Target, a HicB-like antitoxin domain protein from Bacillales: MIKAYTYPVIFALEDTETDEGDFPVYIRIPDLMDAGFSFAASAGNTEDDILAIASDCMKMSLADGLRRDLQAPIASKLDNVDLKRHLSRYDDEDINLKSIAIEWIKTEV

Starting binder, a 113-residue nanobody: DVQLQASGGGSVQAGGSLRLSCVASQNISPGSTMGWYRQVPGSQRERVALIFVSITLYAGSVEGRFTISRDNAKNSIYLQMNNLKPEDSAVYYCRALPYDDYWGQGTQVTVSS

The site combines a hydrophobic patch on the target's strands (Leu13, Val25, Ile100, Ala101), its helical Ile50 and Leu51, and acidic loops carrying Glu17, Glu47 and Asp49. The nanobody's CDR2 covers the patch, while CDR1, CDR3 and framework Arg47 meet the loops. Both chains are numbered sequentially, without an antibody scheme.

The structures here are modeled, so every effect on binding is a prediction, not a measurement. Each mutant is built on and compared with the incumbent, the best design so far.

## S32N, F52R and I55A

Do S32N, F52R and I55A make this nanobody a weaker binder? Yes, it is predicted to be weaker. In CDR2, Phe52 rests on target Leu13, Val25 and Thr46, and Ile55 on target Leu13, Ser99, Ile100 and Ala101; CDR1's Ser32 only grazes the target. The mutant has no reliable pose. Adding charge and removing bulk at a hydrophobic patch are both plausible costs.

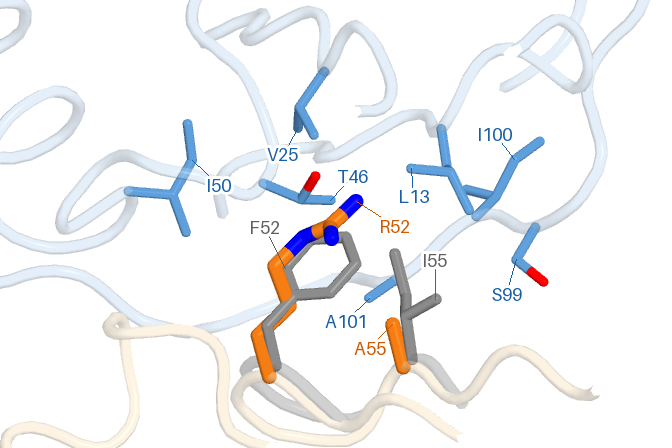
F52R and I55A overlaid on the incumbent's pose near target Leu13, Val25 and Ile100, with old side chains gray, new ones orange and target residues blue. In every panel, a dashed line is a polar contact in that particular model; the text goes by what most predictions agree on, which may be fewer bonds.

## S29G

Should the S29G mutant be considered a downgrade? Yes, a predicted downgrade. Ser29 in CDR1 hydrogen-bonds to target Asp49, and with glycine the binder's placement becomes uncertain. Glycine lacks the hydroxyl and may also loosen the loop.

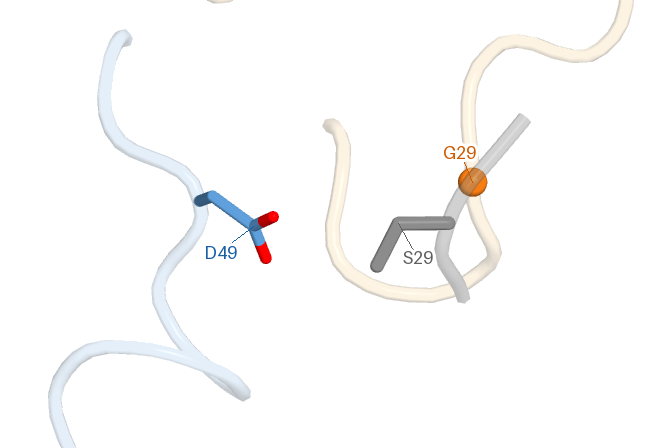
S29G beside target Asp49.

## G31T, L50E and L57Q

What are G31T, L50E and L57Q likely to do to binding? They are expected to diminish it. Binder Gly31 makes a backbone hydrogen bond with target Ile50. The CDR2 leucines both lie against target Phe23, with Leu57 also reaching Leu13 and Lys98. No clear pose emerges, perhaps because polar replacements suit that greasy surface poorly.

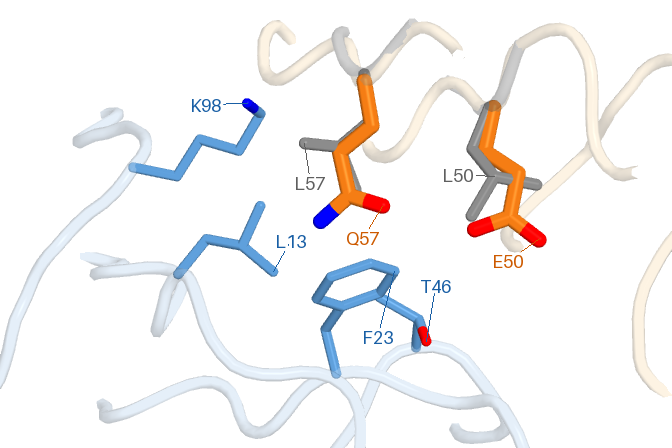
L57Q and L50E overlaid on the incumbent's pose near target Leu13, Phe23 and Lys98.

## I55V

Is I55V worth synthesizing for a predicted gain in affinity? No, it is predicted to bind worse. Binder Ile55 fits against target Leu13 and the strand from Ser99 to Ala101. Valine is just one carbon smaller, yet leaves the pose unsettled, suggesting that this spot needs filling as well as hydrophobicity.

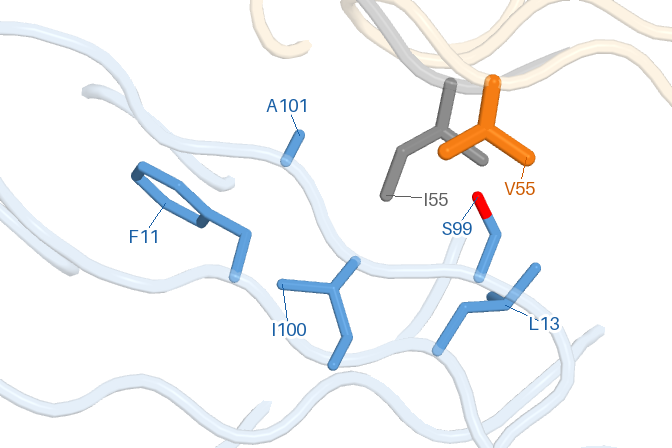
I55V among target Phe11, Leu13, Ile100 and Ala101.

## G31P and S32D

Do G31P and S32D weaken predicted binding? Yes, the modeled interaction is weaker, with no dependable pose. Proline constrains CDR1 and lacks the backbone NH that Gly31 may use to bond with target Ile50. Aspartate puts negative charge where binder Ser32 brushes target Asp48 and Asp49. Either could be responsible.

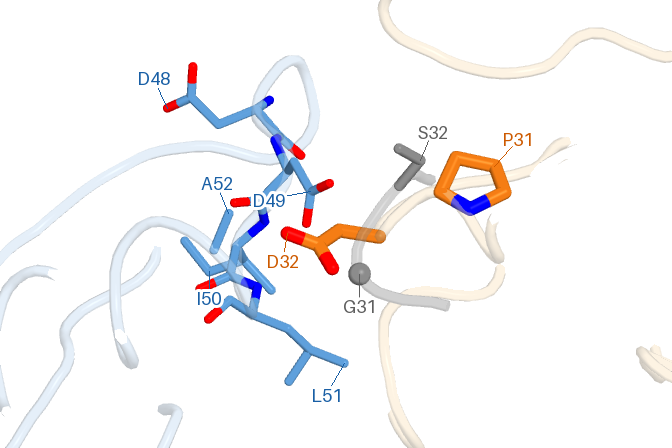
G31P and S32D overlaid on the incumbent's pose near target Asp48, Asp49 and Ile50.

## S32D, L50F and I55V

Is the mutant with S32D, L50F and I55V a step down? Yes, a modeled step down, and its contacts cannot be trusted. Shortening binder Ile55 is already unfavorable alone. That leaves open the effects of an aspartate near the target's acidic loop and of a larger ring where binder Leu50 meets target Phe23.

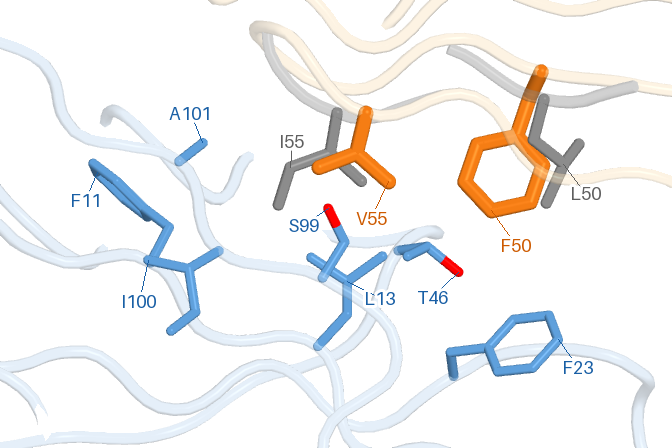
I55V and L50F near target Leu13, Phe23 and Ile100.

## F52R, S54A and P98G

How are F52R, S54A and P98G likely to affect binding? They are predicted to reduce it. Arginine replaces the binder's ring on target Leu13 and Val25, alanine cannot keep Ser54's hydrogen bond to target Glu103, and glycine relaxes CDR3 where Pro98 skims target Glu47. The mutant cannot be placed with confidence. Lost hydrophobic packing is a reasonable suspect.

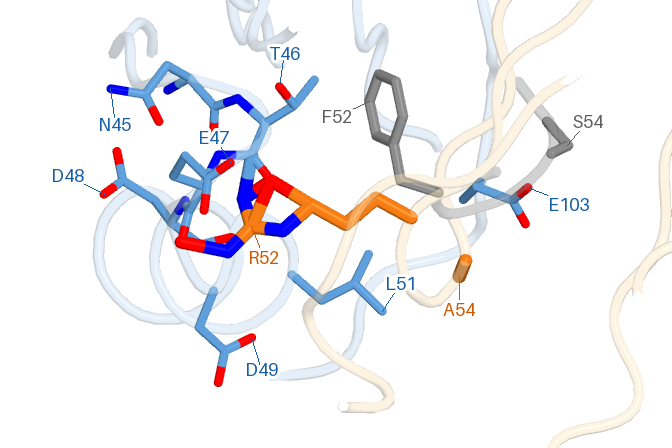
F52R and S54A with target Thr46, Glu47, Asp48 and Glu103.

## F52Y

Is F52Y worth making if the goal is higher predicted affinity? No, it is expected to bind worse. Tyrosine keeps the ring that binder Phe52 sets against target Leu13, Val25 and Thr46, but no convincing pose remains. The added hydroxyl may be crowded, or buried without a partner.

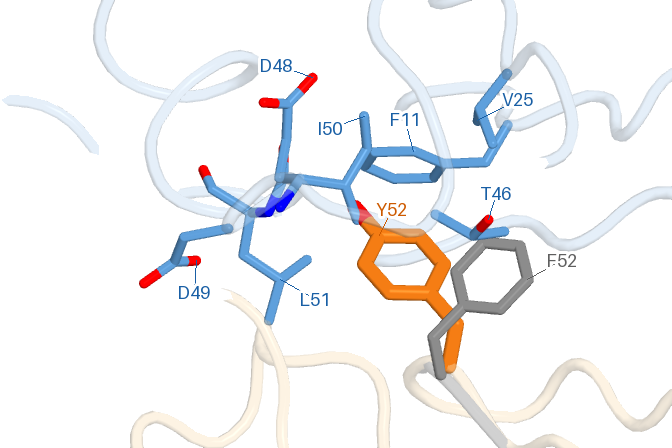
F52Y overlaid on the incumbent's pose near target Val25, Thr46 and Ile50.

## P30R, S54T and Y99G

Do P30R, S54T and Y99G make a weaker binder? No, a stronger one by prediction, and it becomes the incumbent. Where CDR1's Pro30 only brushed target Leu51, Arg30 forms a salt bridge with target Glu103. Binder Thr54 gives up serine's hydrogen bond to that glutamate, and Leu57 slips off target Lys98. CDR3 position 99 has no lasting contact before or after. The charge pair may outweigh the losses, though no edit is tested separately.

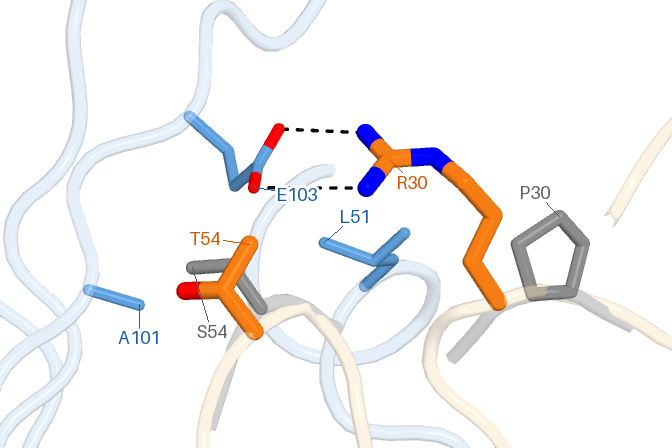
P30R and S54T near target Leu51, Ala101 and Glu103.

## R30L, T33A and L57R

Are R30L, T33A and L57R together a downgrade? Yes, a computed downgrade, with the pose in doubt. Leucine cannot form Arg30's salt bridge to target Glu103, and alanine trims Thr33, which hydrogen-bonds to the backbone of target Thr46. Arginine brings charge to binder Leu57's seat on target Leu13 and Phe23. Any of these could contribute.

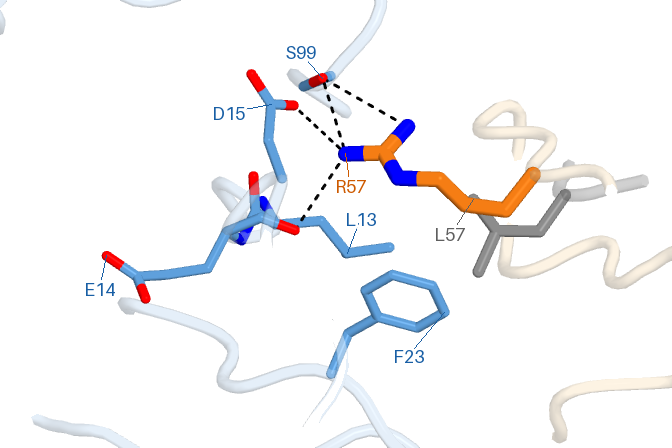
L57R near target Leu13, Asp15 and Phe23.

## T33L

What is T33L likely to do to binding? It is expected to enhance it, so the edit joins the incumbent. In place of threonine's hydrogen bond, CDR1's Leu33 bonds backbone to backbone with target Thr46 and also packs against it. Elsewhere, binder Leu57 regains target Lys98, while Arg95 and Gly99 hydrogen-bond to the backbones of target Glu20 and Glu47, respectively. Binder Arg47 loses its bond to target Gly21. The larger nonpolar side chain seems to reseat the interface favorably.

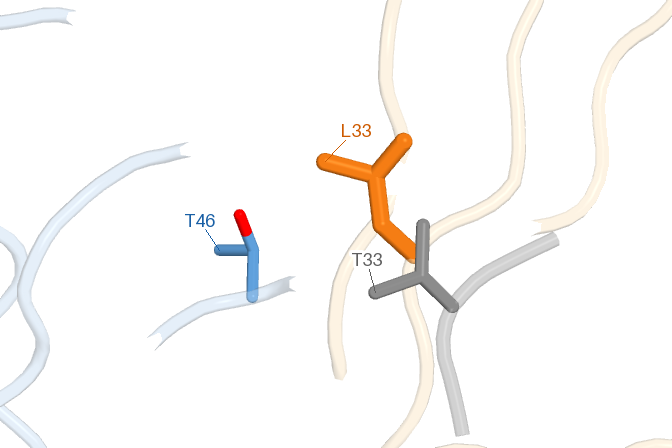
T33L beside target Thr46.

## G31L, S32L and V53P

Is the mutant with G31L, S32L and V53P worth synthesizing? No, it is predicted to bind far worse and has no credible pose. The leucines add bulk where binder Gly31 bonds to target Ile50 and Ser32 skirts the acidic loop. Proline replaces Val53, which lies on target Ala101 and Glu103, and may distort CDR2. The blame cannot be divided.

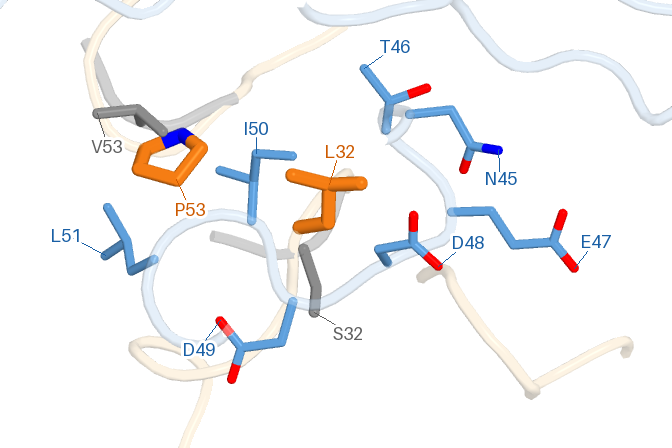
S32L and V53P overlaid on the incumbent's pose near target Thr46, Asp49 and Leu51.

## R30H and L57Y

Do R30H and L57Y loosen the binder's hold? Yes, it is predicted to be much weaker, with no well-defined pose. Histidine is shorter than Arg30 and mostly neutral, a poor salt-bridge partner for target Glu103. Tyrosine may be too bulky where binder Leu57 meets target Phe23 and Lys98.

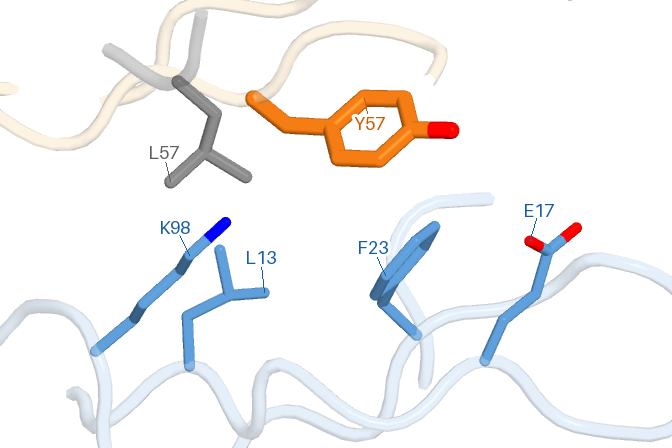
L57Y near target Leu13, Phe23 and Lys98.

## G31F and V53I

Should G31F with V53I count as a downgrade? No, a predicted upgrade, and both edits carry forward. Binder Ile53 keeps valine's contacts with target Ala101 and Glu103 and extends to Phe11. Phe31 loses glycine's bond to target Ile50 and finds no stable partner.

CDR1's contacts shift: Ser32 settles on target Leu51, Leu33 packs against Glu47 instead of Thr46, and Ser29 and Arg30 release target Asp49 and Glu103. Framework Arg47 recovers its bond to target Gly21. Better packing may compensate for the lost polar contacts, which evidently are not indispensable, but neither edit can be credited alone.

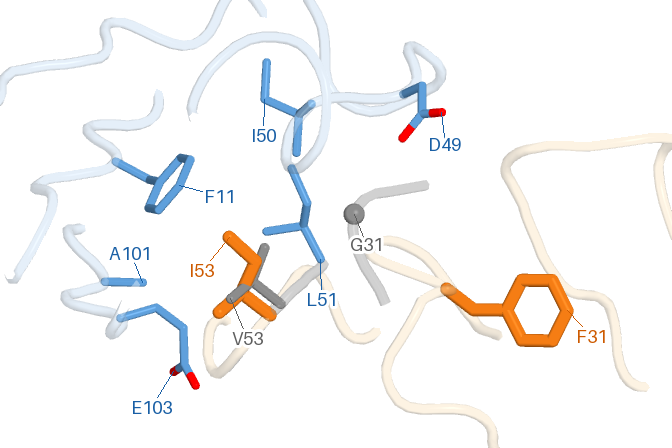
V53I and G31F near target Phe11, Ile50, Ala101 and Glu103.

## S32T

What is S32T likely to do to binding? Essentially nothing, by prediction, so the incumbent keeps Ser32. Threonine retains the contact with target Leu51 and adds Ile50, while binder Leu33 regains packing on target Thr46. The contacts do not explain why this brings no gain.

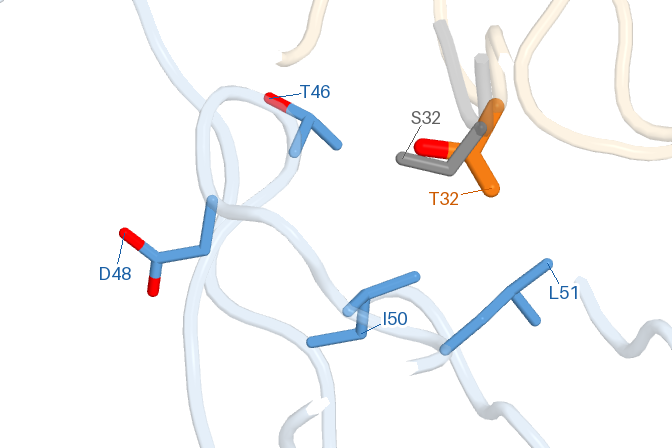
S32T near target Thr46, Ile50 and Leu51.

## F52I, I53H and R95S

Are F52I, I53H and R95S worth making to improve predicted binding? No, the mutant is expected to bind much worse, and its placement is unreliable. Isoleucine removes the binder's ring from target Val25, Thr46 and Ile50. Histidine brings polarity toward target Phe11 and Ala101, and serine cannot replace Arg95's salt bridge from CDR3 to target Glu47. All are plausible costs.

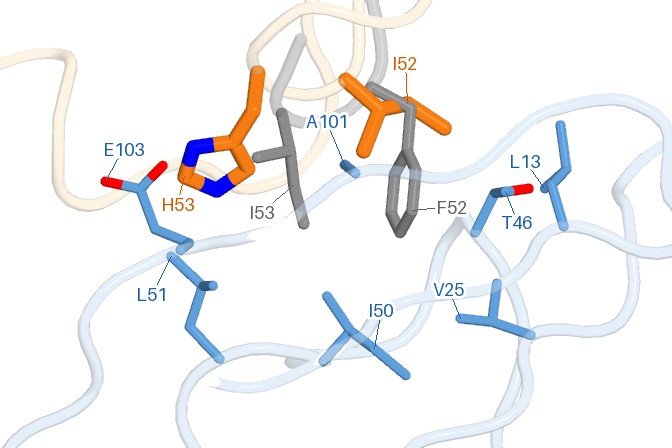
I53H and F52I overlaid on the incumbent's pose near target Val25, Ile50 and Ala101.

## The resulting design

The best design carries P30R, G31F, T33L, V53I, S54T and Y99G. It is predicted to bind far better than the start, with moderate confidence in its interface.

Its sequence: DVQLQASGGGSVQAGGSLRLSCVASQNISRFSLMGWYRQVPGSQRERVALIFITITLYAGSVEGRFTISRDNAKNSIYLQMNNLKPEDSAVYYCRALPGDDYWGQGTQVTVSS

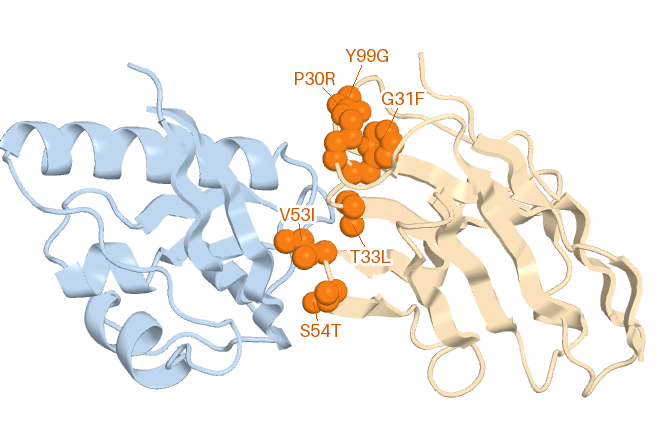
The final complex, with the target pale blue, the binder pale orange and side chains that differ from the start as orange spheres.

## What this target wants

The predictions favor a closely fitted hydrophobic CDR2: Phe52 on target Val25, Thr46 and Ile50; Ile53 reaching target Phe11; Ile55 against target Leu13 and Ile100; and Leu57 on target Leu13, Phe23 and Lys98. Around it, the favored designs keep binder Arg47 and Arg95 paired with target Glu17 and Glu47, and binder Leu97 and Pro98 near the acidic loop. In CDR1, leucine is preferred to threonine at 33, while serine or threonine serves at 32.

The clearest edits to avoid are F52Y, I55V and S29G, each unfavorable alone. Polar or charged residues at binder positions 52, 53 and 57, aspartate at 32 and proline at 31 or 53 also look risky, though that evidence comes from combined edits. Overall, the models favor preserving the hydrophobic fit over keeping every peripheral polar contact.